# Side-chain replacements in a minibinder against a bacterial cupin

The target is a bacterial cupin type-2 domain-containing protein, possibly a single domain of it. Its site spans strands, loops and an adjoining helical region, and is addressed by a 66-residue helical minibinder. All structures and binding outcomes here are computed predictions, not assay results.

Target sequence: MQQPDSSAVVRLGGIELTFLVDETQGSGDLVIFEFLVQPGARVPEPHYHRAVDEFVYGLEGTLTSTVNGEAHELKAGESLMIPRGVKHHHANLHDAPAKALVTLNPGSIGKRYFEEVREAMSDGPPDRTRIIEIMARYELVVL

Starting binder: DELDELEEKLMDIMFDGFAWQVYYEEQAKKDKKNKKENEKKAKKAQKIQDVAFKLYFKLQKIKKAQ

The predicted pose of the binder on its target:
Amino acid sequence: MQQPDSSAVVRLGGIELTFLVDETQGSGDLVIFEFLVQPGARVPEPHYHRAVDEFVYGLEGTLTSTVNGEAHELKAGESLMIPRGVKHHHANLHDAPAKALVTLNPGSIGKRYFEEVREAMSDGPPDRTRIIEIMARYELVVL
Amino acid sequence: DELDELEEKLMDIMFDGFAWQVYYEEQAKKDKKNKKENEKKAKKAQKIQDVAFKLYFKLQKIKKAQ
């Protein structure tokens, strides 16, 4: 049985991703992480995935997931399927932490993507062009 | 149109605020001498994001009401 450790965790602002399955495990077809979003935190830059489906399953609190401009309040036990090509973003608009299980299939958007983004933001003053170039390499499209 | 331009500007503000928040949070870990100053800057960047996001969310509802 596999337990996550500190190397499986990526922290970005008020967001923490704990990878249960990363892109180096198994066939690479699946990435799974726990997605912890502190009150008021969000994943910036609405985007869509050119090649990756995203499935979200609520674990704790309420995560607000905007899909094609429509907000969904995802609570524990509820799920949301976000197919490739569908614009989305996630936020916590509430006073308590929100937690969800996220799967990405195939696993081309994995732990390394989030590490590259964090590195790009921490190496020097932020450069939006650099971040968008990283997103493009992993086929996350900003519109 | 004007709503699309406003949306882009709000997205830029949210993105920049998030990126600066991450940057200052990482500097606070690296630079013990200036930890509190960097934490303050990170919180300010987060507050700017909060305002922009609220406006962005409202704008999405306005556009869908068309």

Each trial modifies the incumbent, the best design so far, and is compared with it. Replacements are always in the binder and carry forward only where stated.

## Asp50Lys

Asp50, in the second helix, forms a salt bridge with target Arg42. With lysine, predicted affinity is essentially unchanged. Lys50 only grazes target Gly40 and Asp95, and binder Tyr23 loses contact with target Met121 and Pro126. The salt bridge appears dispensable.

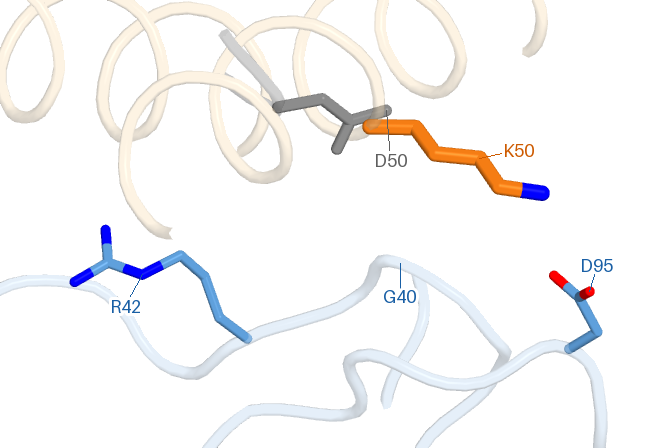
Asp50Lys beside target Gly40, Arg42 and Asp95, with the old side chain gray, the new one orange and target residues blue. Throughout, dashed lines are the polar contacts of just the one model drawn; some don't hold up in repeat predictions, and the text doesn't count them.

## Trp20Asp

Trp20, in the first helix, lies against target Pro125 and Pro126. Aspartate brings a predicted loss. The variant cannot be placed reliably, but a small, charged group is probably a poor substitute for an aromatic face against proline rings.

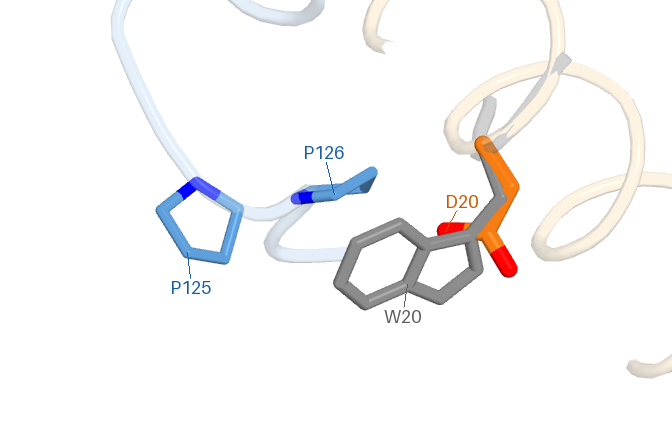
Trp20Asp, overlaid on the earlier design's pose, with target Pro125 and Pro126.

## Glu7Ser/Glu26Ile

In the first helix, Glu7 pairs with target Lys87 and Glu26 rests on target Ser122. Replacing both leaves the modelled interface about as good as before. Ser7 has no persistent partner, while Ile26 keeps the Ser122 contact, suggesting that neither charge is essential.

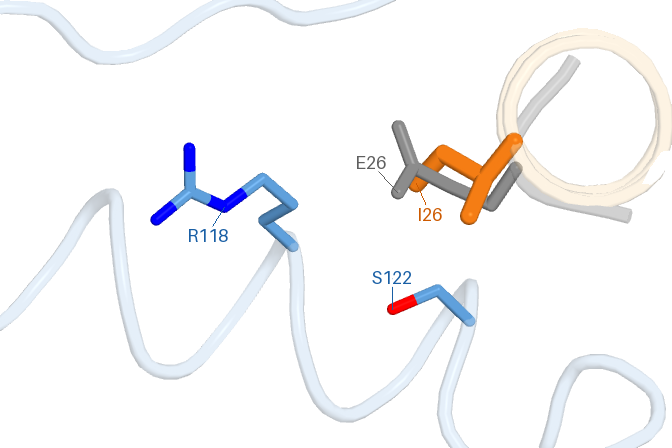
Glu26Ile with target Arg118 and Ser122.

## Lys64Glu

Lys64, near the end of the second helix, brushes target Gly69 and Glu70. Reversing its charge has no clear effect on predicted affinity. Glu64 merely skims Gly69, consistent with a peripheral position.

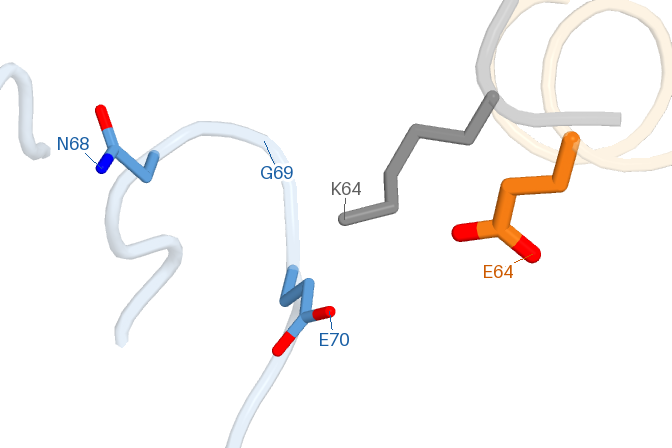
Lys64Glu near target Asn68, Gly69 and Glu70.

## Lys64Arg

The same lysine, loosely touching target Gly69 and Glu70, becomes arginine. Predicted affinity again holds level. Arg64 hydrogen-bonds to the Gly69 backbone and lies against Glu70, but such exposed contacts may barely repay the cost of displacing water.

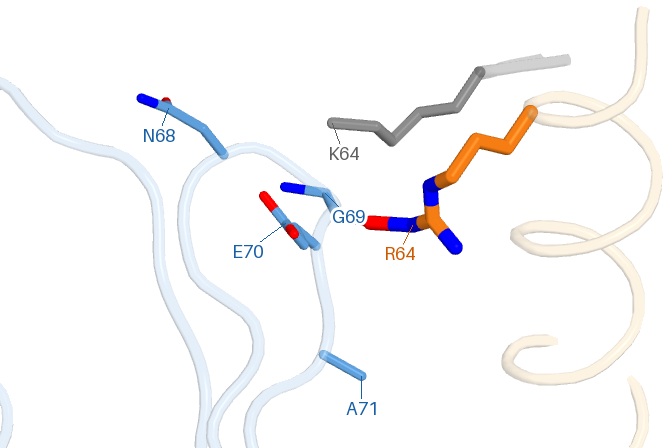
Lys64Arg with target Asn68, Gly69, Glu70 and Ala71.

## Gln46Leu/Lys64Arg

Gln46, in the second helix, grazes the target loop from Pro39 to Arg42, while Lys64 sits near target Gly69 and Glu70. The pair gives neither a predicted gain nor a loss. Arg64 again bonds to the Gly69 backbone, and Leu46 finds no lasting contact, so its added hydrophobicity apparently goes unused.

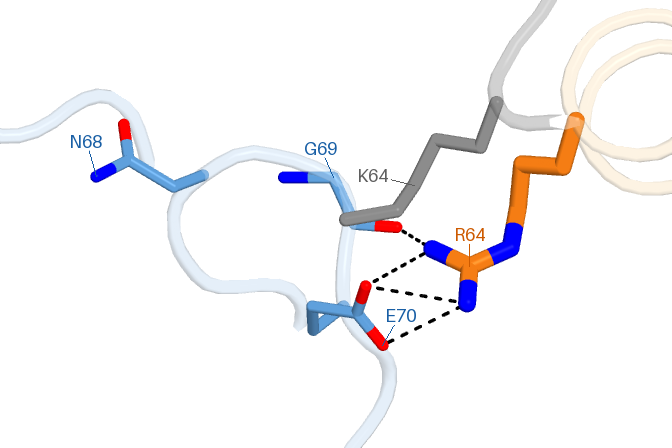
Lys64Arg beside target Asn68, Gly69 and Glu70.

## Trp20Phe

Phenylalanine replaces the tryptophan covering target Pro125 and Pro126. The modelled interface is comparable to the incumbent's. Phe20 retains Pro126 alone. Together with the aspartate result, this suggests that a nonpolar ring matters here more than its full size.

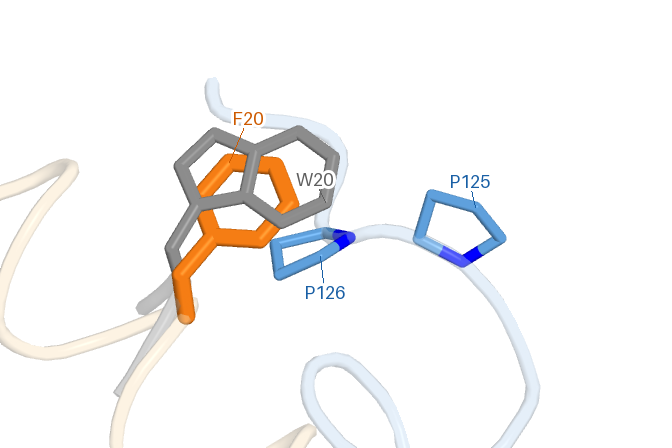
Trp20Phe against target Pro125 and Pro126.

## Gln27Thr/Tyr56Met

Gln27, in the first helix, hydrogen-bonds to the backbone of target Ser122, and Tyr56, in the second, contacts target Pro46 and His89. Predicted affinity stays about the same. Neither new residue engages the target consistently, so the original contacts probably contribute little.

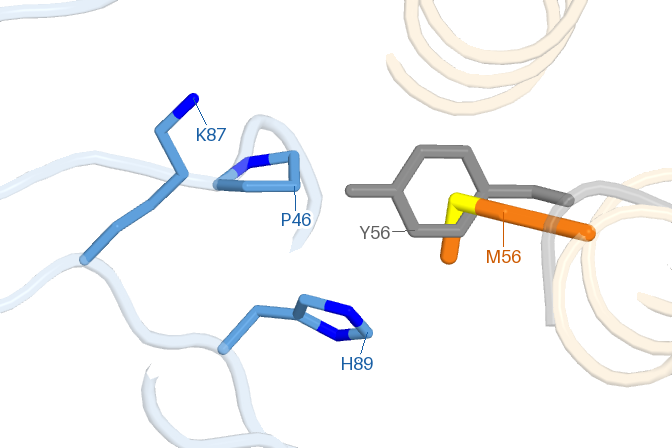
Tyr56Met with target Pro46, Lys87 and His89.

## Ala19Arg/Phe57Leu

Ala19, in the first helix, nestles against target Met121 and Pro126; Phe57, in the second, lightly touches target Thr66 and Ala71. Predicted affinity falls. No dependable binding arrangement emerges. A long, charged arginine may not fit where alanine sits, although the effect of Leu57 cannot be separated from it.

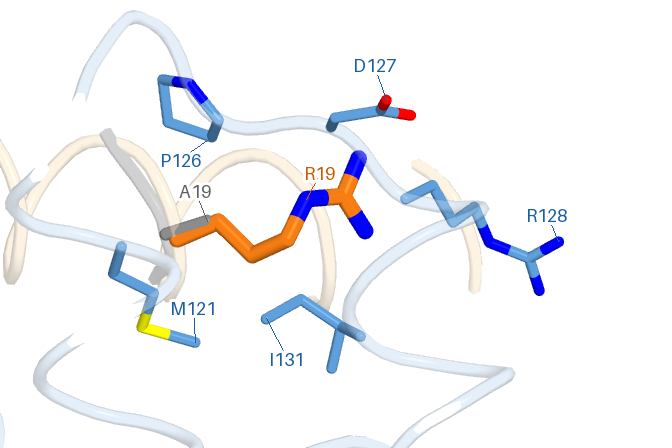
Ala19Arg with target Met121, Pro126, Arg128 and Ile131.

## Asp12Arg/Gln46Phe

Asp12, in the first helix, makes a salt bridge with target Arg128, and Gln46 skirts target Pro39 to Arg42. The result is a predicted gain, and this variant becomes the incumbent. Phe46 settles on target Gly40, whose lack of a side chain leaves the backbone accessible to a flat ring. Arg12 lies against Arg128 despite their like charges, as arginines sometimes do. Either replacement, or both, could be responsible.

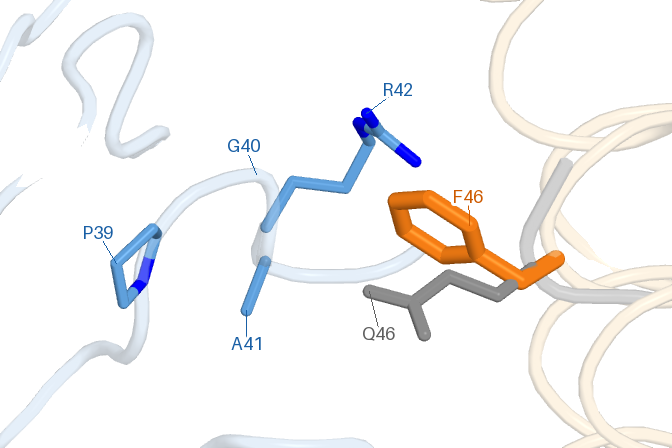
Gln46Phe at target Pro39, Gly40, Ala41 and Arg42.

## Phe18Gln/Val22Ala

Both positions lie in the first helix. Phe18 contacts target Leu12, Gly13, Pro44 and Met121, and Val22 shares Leu12 and Met121. Predicted affinity falls sharply. The model offers no trustworthy placement of the binder. Making one residue polar and shortening the other plausibly strips the cover from a central hydrophobic patch, though their separate shares are unknown.

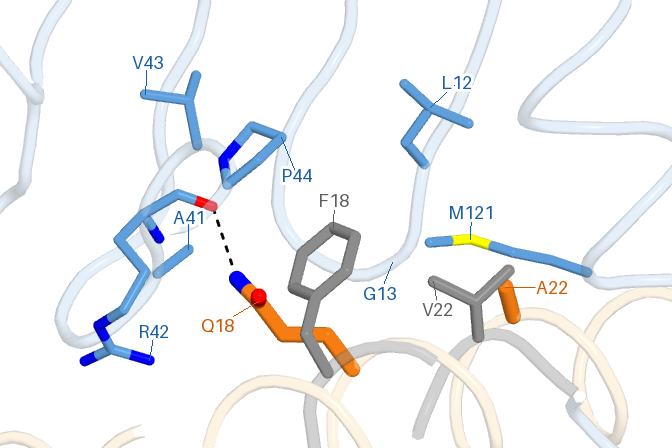
Phe18Gln/Val22Ala with target Leu12, Gly13, Pro44 and Met121.

## Phe15Leu

Phe15, in the first helix, touches target Glu45, Arg128 and Ile131. With leucine the modelled interface improves, and the replacement is carried forward. Leu15 keeps Glu45 and Ile131. Binder Met11 gains target Lys87 and Val142, and binder Met14 gains target His89, while the Tyr23 contact with target Met121 and the Gln27 hydrogen bond disappear. The smaller side chain may let this part of the helix seat more closely.

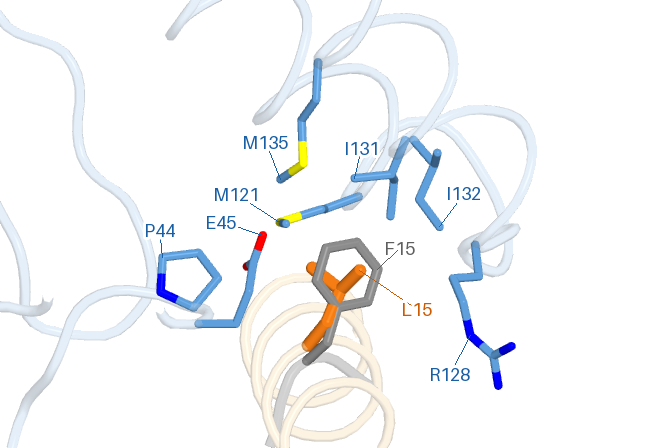
Phe15Leu among target Glu45, Arg128, Ile131 and Met135.

## Met11Tyr

Met11, in the first helix, now rests on target Pro46, Lys87 and Val142. The modelled interface deteriorates with tyrosine. Tyr11 keeps Val142 but trades the others for target Glu45. Binder Met14 also loses target His89, and binder Phe18 loses target Val43, suggesting that the rigid ring disturbs neighbouring packing.

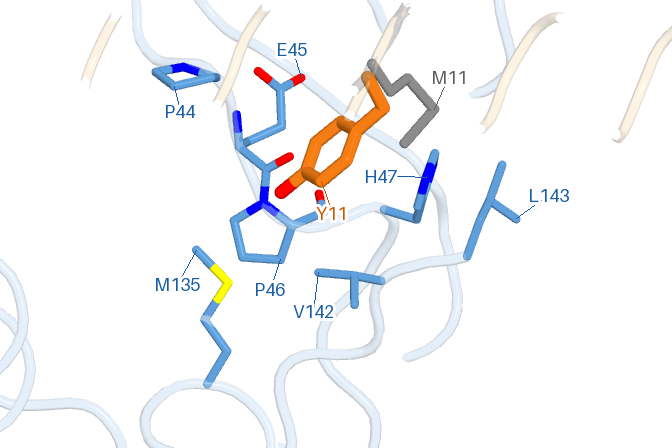
Met11Tyr with target Glu45, Pro46 and Val142.

## Tyr56Trp

In the incumbent, Tyr56 contacts only target Pro46. Predicted affinity rises with tryptophan, making this the new incumbent. Trp56 spans target Pro46, Thr66 and His89. Binder Phe57 gains target Thr64 and Leu93, and binder Lys64 bonds to the backbone of target Asn68, although binder Met11 and Phe46 lose target Val142 and Arg42, respectively. The broader ring probably fills space that tyrosine and methionine leave open.

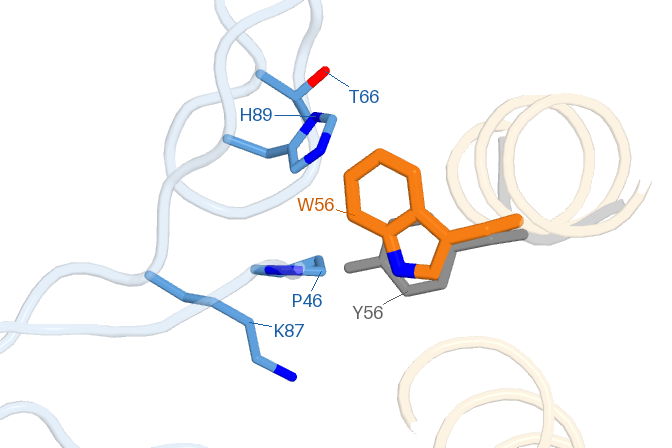
Tyr56Trp with target Pro46, Thr66, Lys87 and His89.

## Phe18Ile/Phe46Val

Phe18 now reaches target Leu12, Ile15, Val43, Pro44 and Met121, while Phe46 covers target Gly40. Together these replacements produce a predicted loss. Ile18 keeps only Pro44, Val46 just grazes target Arg42, and binder Asp50 no longer lies against that arginine. Binder Glu26 gains a salt bridge with target Arg118, which binder Lys29 also approaches with like charge. The shorter, branched side chains likely cover too little surface, but neither can be blamed alone.

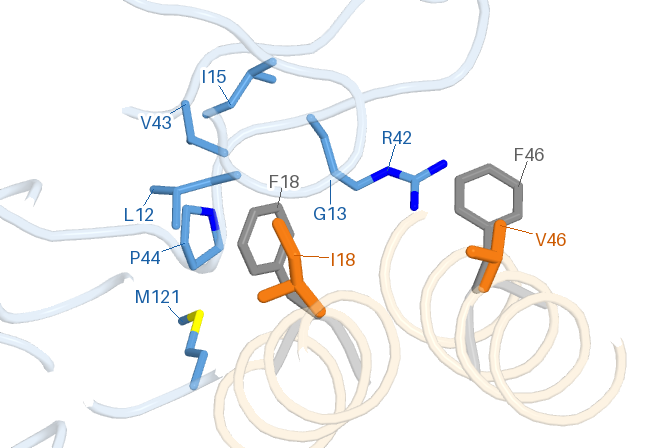
Phe18Ile/Phe46Val with target Leu12, Ile15, Arg42, Pro44 and Met121.

## Phe18Trp

Here Phe18 alone changes, within its cluster of target Leu12, Ile15, Val43, Pro44 and Met121. Predicted affinity falls. Trp18 hydrogen-bonds to the backbone of target Arg42 but gives up Ile15 and Val43. Binder Tyr23 and Glu26 lose target Ser122, while binder Lys30 bonds to its backbone and Phe46 regains Arg42. The larger ring seems to fit less deeply, implying that shape matters as well as hydrophobicity.

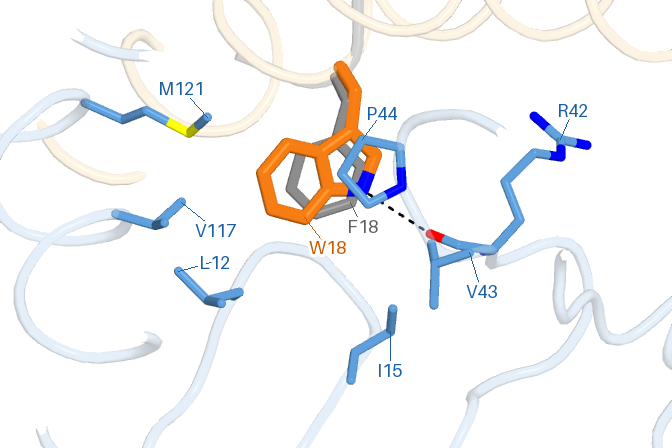
Phe18Trp among target Leu12, Ile15, Arg42, Val43, Pro44 and Met121.

## Met11Glu

Met11 contacts target Pro46, Lys87 and Leu143 in the incumbent. Glutamate leaves predicted affinity roughly where it is. Glu11 keeps Pro46 and forms a salt bridge with Lys87, perhaps offsetting the lost Leu143 contact. Given the tyrosine result, this position seems to prefer a slender, flexible side chain.

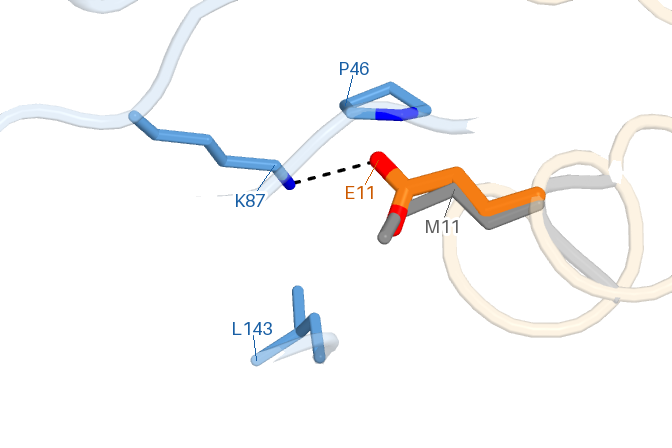
Met11Glu with target Pro46, Lys87 and Leu143.

## The resulting design

The best design carries Asp12Arg/Phe15Leu/Gln46Phe/Tyr56Trp. Its predicted binding is far better than that of the start, and its interface is modelled with confidence.

Final binder: DELDELEEKLMRIMLDGFAWQVYYEEQAKKDKKNKKENEKKAKKAFKIQDVAFKLWFKLQKIKKAQ

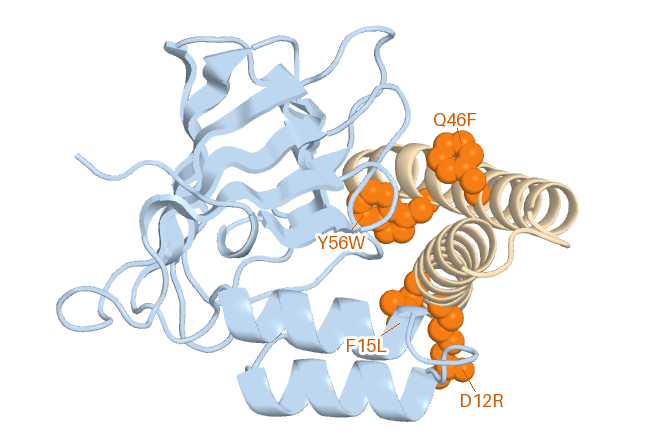
The whole final complex, with the target pale blue, the binder pale orange and side chains that differ from the start as orange spheres.

## What the target asks of a binder

The predictions favor close nonpolar packing from both helices. In the first, binder Phe18 and Val22 cover the patch around target Leu12 and Met121, and phenylalanine is the best residue tried at 18. Binder position 15 prefers leucine to phenylalanine against target Ile131. Position 20 accepts either aromatic ring tried against the target's proline loop, position 11 accepts methionine or glutamate, and position 19 is probably best kept small.

In the second helix, the predictions favor tryptophan at 56, across target Pro46, Thr66 and His89. Binder Phe53 and Phe57 extend the packing to target Leu93, though neither is tested alone. Phe46 and Arg12 are supported only as a pair.

The replacements to avoid, on these predictions, are aspartate at 20, tyrosine at 11, tryptophan at 18, and the combinations that shrink Phe18 or put arginine at 19. Salt bridges and hydrogen bonds at binder positions 7, 27, 50 and 64 appear to count for much less than the fit of the hydrophobic side chains.